# Nanobody variants against a Klebsiella pneumoniae PTS enzyme IIA component

The target is a phosphoenolpyruvate-dependent PTS family enzyme IIA component from Klebsiella pneumoniae.

Target sequence: MIDNITLDNLHIGCKASNKAEVIAMIGAEFKAKGYVNQECVHFLLEREHQVSTFLGNGITLPHLPKSATDIILKTGIEIYQFPDGVIWDRSNVMFIAIGVIAKEKEHIDVLKEIASILAMS

Starting nanobody (numbered sequentially, not by an antibody scheme): QVQLVESGGGLVQAGGSLRLSCAASGITDDSYLAGWYRQAPGKERELVAGIDDDGSSTYYADSVKGRFTISRDNAKNTVYLQMNSLKPEDTAVYYCAADTFDLIIPQYWGQGTQVTVSS

In silico complex, binder last:
Amino acid sequence: MIDNITLDNLHIGCKASNKAEVIAMIGAEFKAKGYVNQECVHFLLEREHQVSTFLGNGITLPHLPKSATDIILKTGIEIYQFPDGVIWDRSNVMFIAIGVIAKEKEHIDVLKEIASILAMS
Amino acid sequence: QVQLVESGGGLVQAGGSLRLSCAASGITDDSYLAGWYRQAPGKERELVAGIDDDGSSTYYADSVKGRFTISRDNAKNTVYLQMNSLKPEDTAVYYCAADTFDLIIPQYWGQGTQVTVSS
């Protein structure tokens, strides 16, 4: 287990009634922590509508579409645990959402972080 | 319509080398990220290597660092995976993947090419 300085990016015991609430929580956090210079929930919804970000094993990777490139101020990952689960795609239940955001030219850096997180499972 | 076509797979003895190619067509964006995933029988698909749009930044899984090299030739719209010092554990179907923004959940996938490394 990596016990690291990124624990302030881990949100335990989260609750939400549905996918839209989860995405609203993540978008609000992205704005509040300065990842974006404007509200981004509609971008997160746009990306989710294109292709679901559900990976399986109760994990989703909500992230921004290309159309949101210009609003991104910094790269990061925010991890949310939902102990009660949230129905994601009618047949899928999410327990962990990993909110992902990357500045232009930093997408490979984010991939490195995601791969490390998933390998620890 | 986007198509990714892999080639270069095959049977090779341990310690040998193979070079995979991924020819991309139909991507209308000026730039895209590319990567190679692999899936061994009974295992989950894993990201092996990734490369950004101009080749300036790359990612490698720990299991292949120092042995595999990803590269691209944008004039030919082709992405390569040079695989050296191959091991039986590298046996898998290798998939090319591409996305105009990121490789977290790639939008485009090839059909895959089999790589088999015999001991």

All structures and outcomes here are predicted by a model, and none comes from a binding measurement.

Variant 1. Y59R + F101I + D102E ranks far worse than the starting design, which stays the template, the best design so far and the basis for the next variant. In the template, Y59 of CDR2 rests against target K112 and A115. In CDR3, F101 lies against target P65, K66 and H107, with a backbone hydrogen bond to H107, which D102 also contacts. The variant cannot be placed reliably on the target, and the loss cannot be traced to any one substitution.

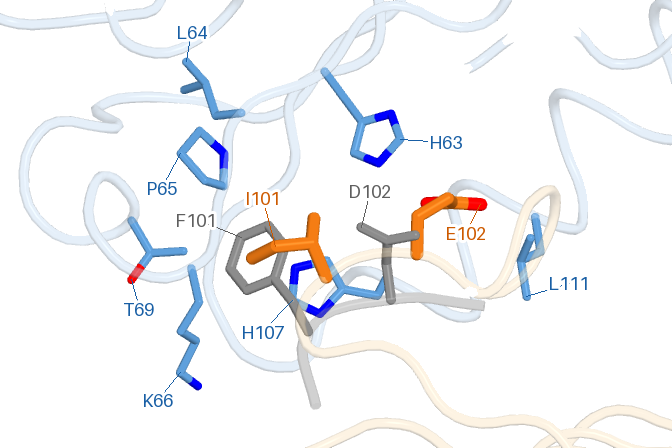
F101I and D102E near target H63, P65, K66 and H107, with old side chains in gray, new ones in orange and target residues in blue. Dashes in these pictures mark polar contacts in a single prediction; the description keeps to bonds found in a majority of the models.

Variant 2. I104S, in CDR3, underperforms in silico and is dropped. The isoleucine sits against L61 and V100, both on target strands, whereas serine only grazes target L55, L61, L111 and I114. A small polar side chain probably leaves this hydrophobic patch underfilled.

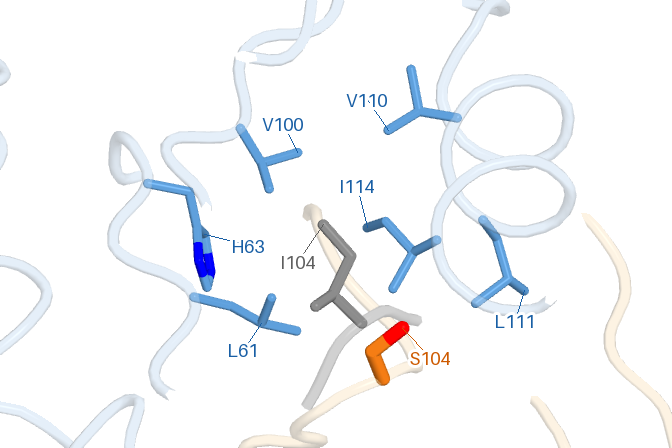
I104S with target L61, V100, L111 and I114.

Variant 3. D53E, in CDR2, ranks about level with the template and is not kept. The aspartate forms a salt bridge with target K105, while the longer glutamate finds no lasting partner. Elsewhere, binder I104 gains contact with target L55 and L111. Either the bridge contributes little or these gains offset its loss.

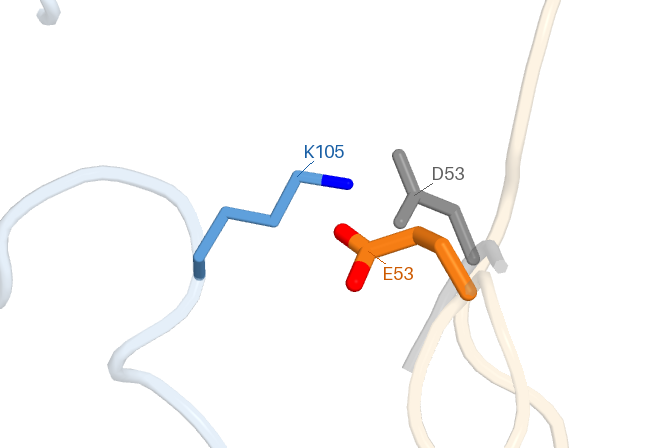
D53E with target K105.

Variant 4. G50Q, in CDR2, is predicted to bind far more weakly, so glycine stays. G50 lies just within reach of target I108, and with glutamine the model finds no dependable binding arrangement. The position may have little room for a side chain when the nanobody sits against this target helix.

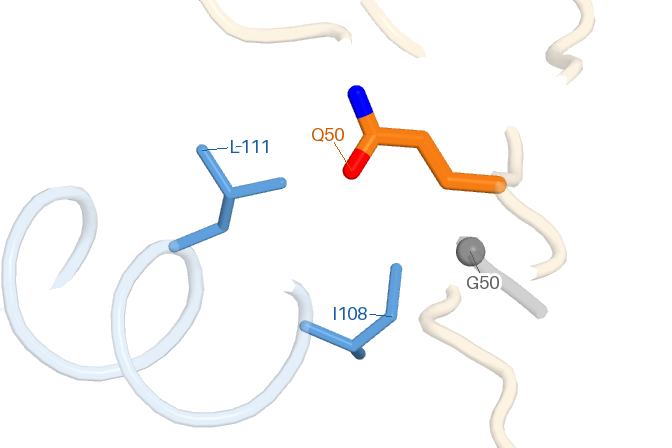
G50Q with target I108 and L111.

Variant 5. T100G + D102L + I105V, all in CDR3, outperforms the template in silico and replaces it. Binder residue 100 stays peripheral, brushing target K66 and now H107. Where D102 met only target H107, leucine also reaches V110 and L111. V105 keeps the isoleucine's contact with target T53 but not with L55.

Neighboring contacts shift too. Binder F101 gives up target P65, K66 and its hydrogen bond to H107, and gains H63. In CDR1, D29 settles against target K66 and the S31 backbone hydrogen bonds to it. Replacing a charge with leucine beside nonpolar residues is a plausible source of the gain, but none of the substitutions is tested alone.

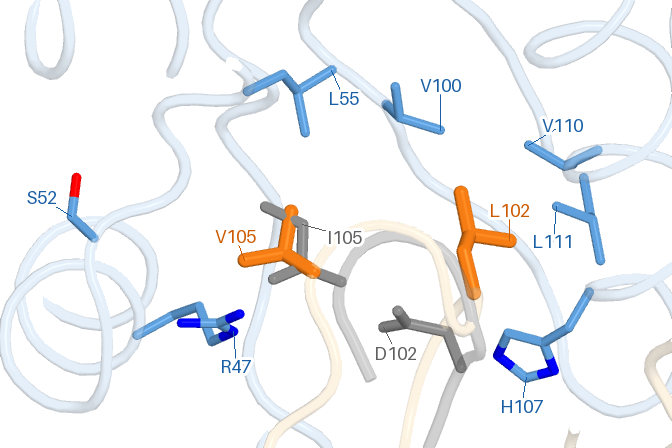
I105V and D102L with target L55, H107, V110 and L111.

Variant 6. D53L + Y59W + I104T underperforms by a wide margin and is discarded. In CDR2, L53 trades the salt bridge to target K105 for a glancing approach to E104 and K105, while W59 covers the same target L111, K112 and A115 as the tyrosine. In CDR3, I104 reaches target L55, L61, L111 and I114, but threonine retains only L61. Binder L102 also loses target H107 and V110, although D99 gains a salt bridge to target R47. The reduced packing at 104 echoes I104S, though the other substitutions may share the cost.

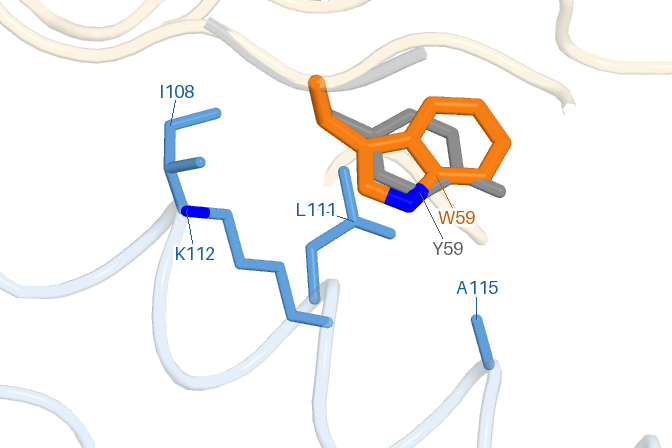
Y59W with target L111, K112 and A115.

Variant 7. F101V, in CDR3, is predicted to bind more tightly and becomes the template. The phenylalanine lies against target H63, V100, A102 and H107, whereas valine sits along the target loop at H63, P65 and K66. Next door, binder L102 exchanges target H107, V110 and L111 for L61, H63 and I114. Removing the ring may let that leucine settle further into the hydrophobic patch. The isoleucine of variant 1 came with other substitutions on an earlier template, so it is not a fair comparison.

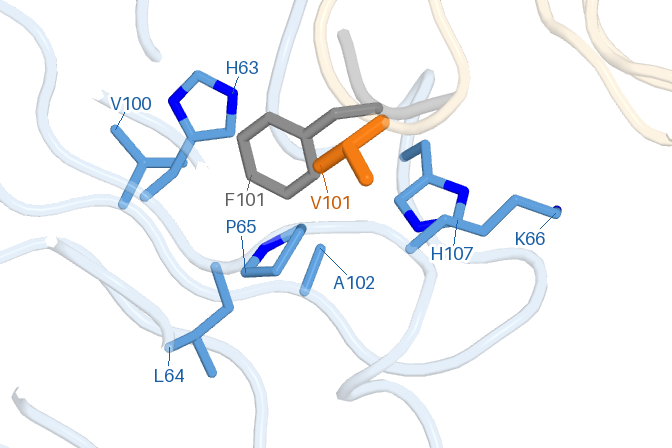
F101V with target H63, P65, K66 and H107.

Variant 8. S31E, in CDR1, leaves the ranking essentially unchanged, and serine is retained. S31 hydrogen bonds to target K66 through both backbone and side chain. Glutamate keeps the backbone bond and forms a salt bridge with K66, but also brings its negative charge close to target E104. The attraction and repulsion may roughly cancel.

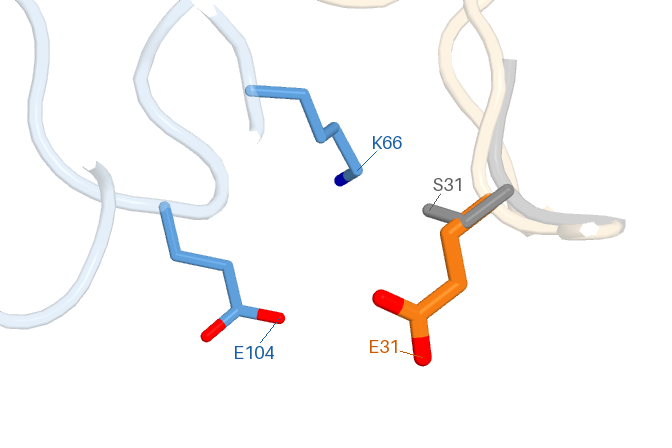
S31E with target K66 and E104.

Variant 9. I104L, in CDR3, ranks better and is carried forward as the template. Leucine keeps the isoleucine's contacts with target L61, L111 and I114 and lets go of L55, while binder L102 regains target L111. The two side chains are equal in size and similarly hydrophobic, so the gain probably comes from shape. Branching farther from the backbone may help the leucines at 102 and 104 fit the patch together.

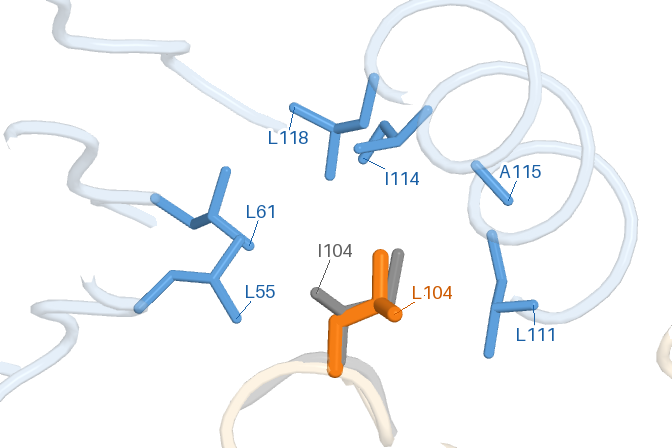
I104L with target L55, L61, L111 and I114.

Variant 10. L102I + L103M + L104V, in CDR3, ranks far worse, and the leucines stay. I102 keeps target H63, V100 and I114 but loses L61 and L111. M103 meets target L111 as the leucine does. V104 keeps target L61 and I114 and trades L111 for L55, and binder Q107 leaves target V51. All the new side chains are nonpolar, so hydrophobicity alone is evidently not enough. The withdrawal of both 102 and 104 from target L111 may matter, though the effects are not separated.

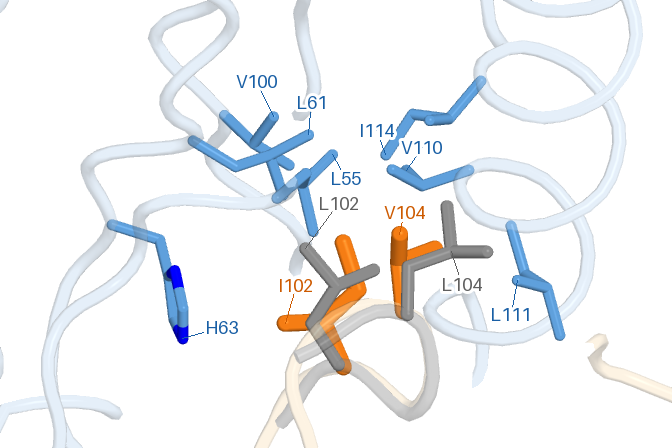
L102I and L104V with target L61, H63, L111 and I114.

Variant 11. S31Y, in CDR1, performs about as well as the template in silico and is not adopted. The backbone hydrogen bond to target K66 persists, and the serine's side-chain bond gives way to tyrosine lying against that lysine. Together with S31E, this suggests a tolerant position whose constant feature is its backbone contact.

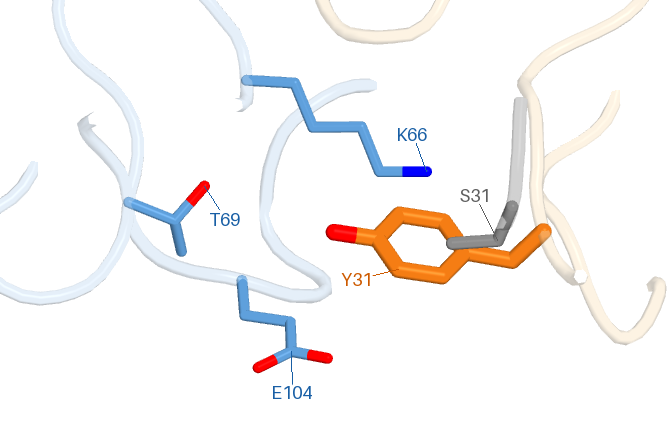
S31Y with target K66 and E104.

Variant 12. Q107F, in CDR3, makes no clear difference to the ranking, so glutamine remains. Q107 contacts target V51, and phenylalanine extends this to target Q50. The site is probably at the rim of the interface, where a ring can add contact without burying much surface.

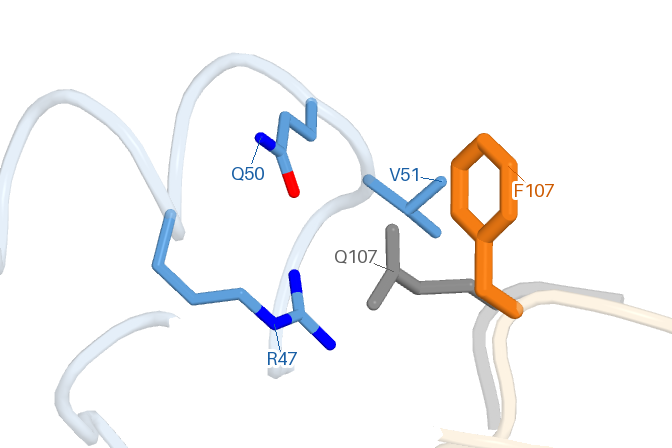
Q107F with target Q50 and V51.

Variant 13. G50P, in CDR2, underperforms heavily in silico and is set aside. Where glycine only skims target I108, proline presses against I108 and L111, and binder D52 and Y59 also come to rest on I108. However, the binder T58 backbone loses its hydrogen bond to target K112, and binder L103 loses target L111. As with glutamine, added bulk here seems to disturb how the nanobody sits on the helix, and proline may also strain the backbone.

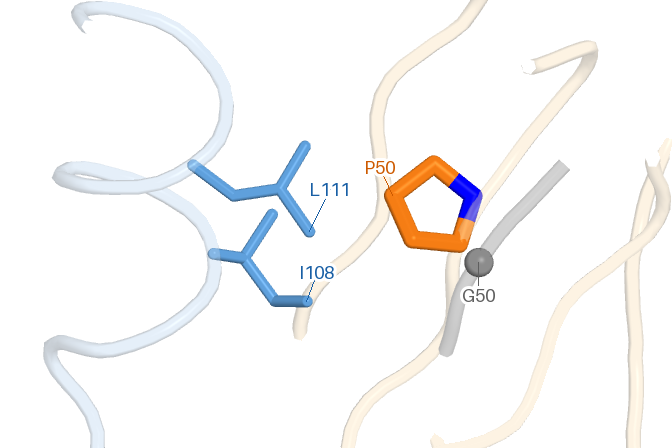
G50P with target I108 and L111.

Variant 14. With L104E, in CDR3, predicted binding is far weaker, and leucine is kept. Glutamate meets the same target L61, L111 and I114, while binder L102 loses L111. The similar contacts hide a large chemical change. A carboxylate now sits among nonpolar side chains, where it would give up surrounding water with no opposite charge to compensate.

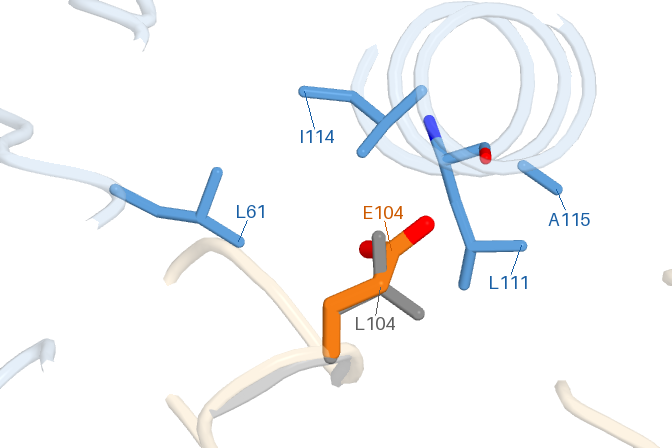
L104E with target L61, L111 and I114.

Variant 15. L33I + Y59F + P106V ranks far below the template and is not kept. I33 in CDR1 still contacts target H107, and F59 in CDR2 still contacts target L111 and K112. In CDR3, P106 grazes target V51, whereas valine makes no sustained contact. The binder S31 backbone also loses its hydrogen bond to target K66. These modest changes do not readily explain so large a drop, although removing the proline could loosen CDR3.

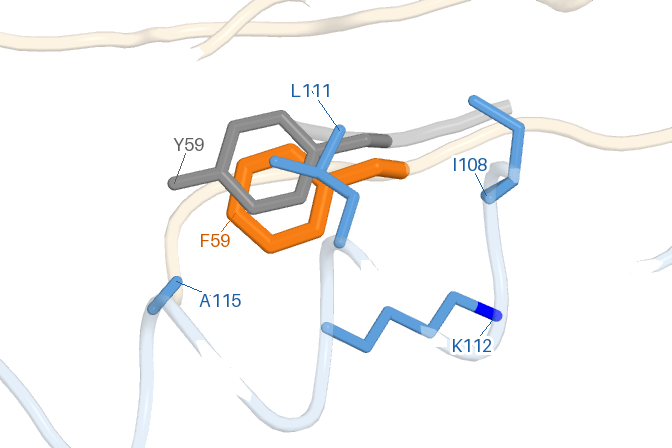
Y59F with target L111, K112 and A115.

Variant 16. L104F, in CDR3, ranks on a par with the template, which keeps its leucine. The ring holds the contacts with target L61, L111 and I114 and extends to A115 and L118, while binder Q107 loses target V51. The patch appears to have room for a larger nonpolar side chain, but the wider coverage brings no net gain.

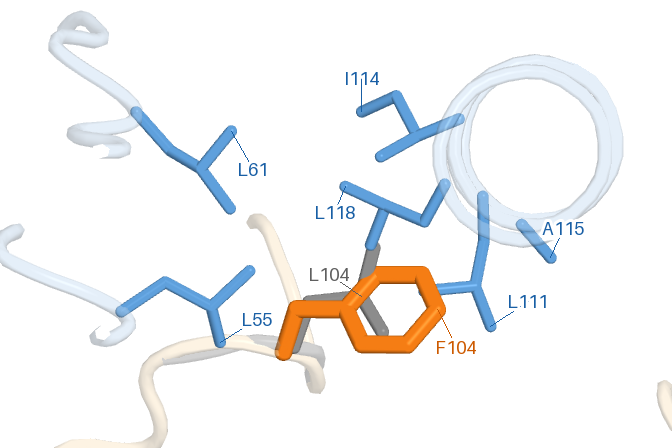
L104F with target L61, L111, I114, A115 and L118.

Variant 17. Y32D + D52L + V105Q is predicted to bind much more weakly and is dropped. In CDR1, D32 turns a faint contact with target K66 into a salt bridge, but binder S31 loses its hydrogen bonds to that lysine. In CDR2, D52 only brushes target I108, while leucine lies against K105 and I108. In CDR3, Q105 keeps target T53 and L55 and hydrogen bonds to the backbone of target F54, but gives up the valine's contact with L61 and its backbone bond to R47. The new interactions may be poor replacements for those lost, with no single substitution shown to be responsible.

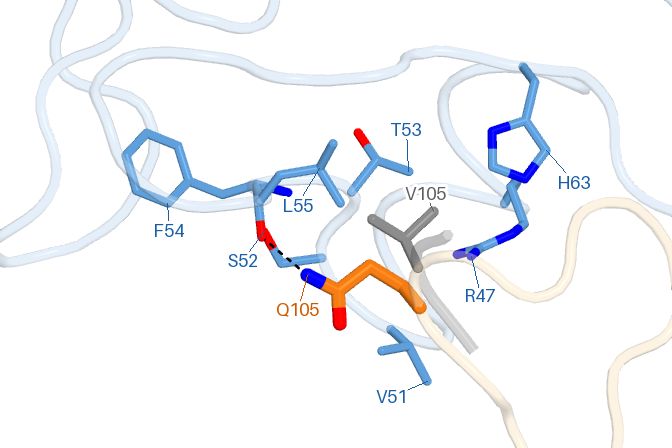
V105Q with target R47, T53, F54 and L55.

Variant 18. D30Y + Y32R + D99Y ranks far worse, leaving the template unchanged. In the template's CDR1, D30 has no persistent target contact and Y32 just reaches target K66, while D99 in CDR3 forms a salt bridge with target R47. The variant yields no trustworthy complex to inspect. Removing that bridge and placing an arginine near the target lysine are both plausible costs, but neither is isolated.

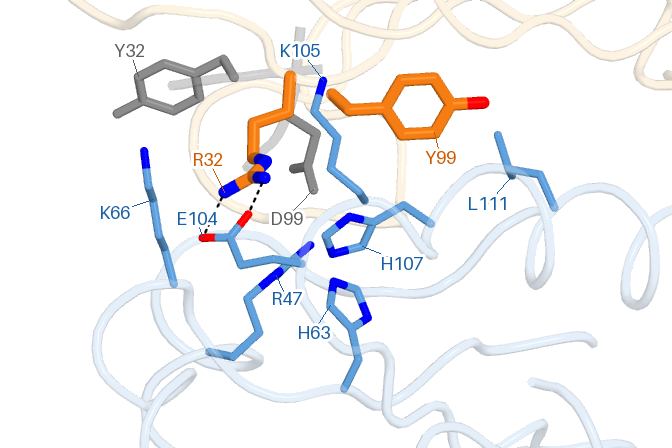
Y32R and D99Y with target R47, K66 and H107.

The best design overall is variant 9, which carries T100G + F101V + D102L + I104L + I105V, all in CDR3. It ranks far better than the starting nanobody, and its interface is predicted with confidence.

Final sequence: QVQLVESGGGLVQAGGSLRLSCAASGITDDSYLAGWYRQAPGKERELVAGIDDDGSSTYYADSVKGRFTISRDNAKNTVYLQMNSLKPEDTAVYYCAADGVLLLVPQYWGQGTQVTVSS

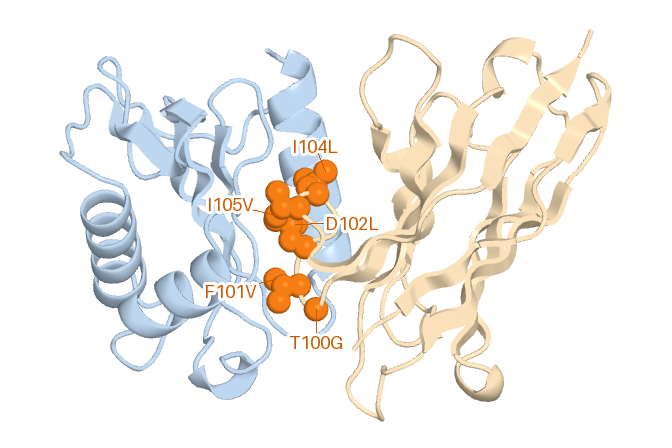
The whole final complex, with the target in pale blue, the binder in pale orange and side chains that differ from the start as orange spheres.

The predictions favor a nonpolar CDR3 fitted to the patch around target L61, V100, L111 and I114. Leucines at binder 102 and 104 fill it, L103 adds contact with target L111, and V105 lies against target T53, L55 and L61. At binder 104, leucine outperforms isoleucine and phenylalanine does about as well as leucine, whereas a small polar or acidic side chain is best avoided. At binder 101, valine is favored over phenylalanine, beside target H63, P65 and K66.

Around this core, the best model has binder L33, L47, S57 and Y59 resting on the target helix from H107 to K112. Glycine is favored at binder 50, where both glutamine and proline carry large predicted penalties. The polar anchors are binder D99 and the V105 backbone with target R47, binder S31 with target K66, and the binder T58 backbone with target K112. These seem worth preserving, though their individual contributions are not established. The substitutions tried singly at binder 31, 53 and 107 change little, so the predictions favor refining the shape of the nonpolar core over adding charges or rings at its edge.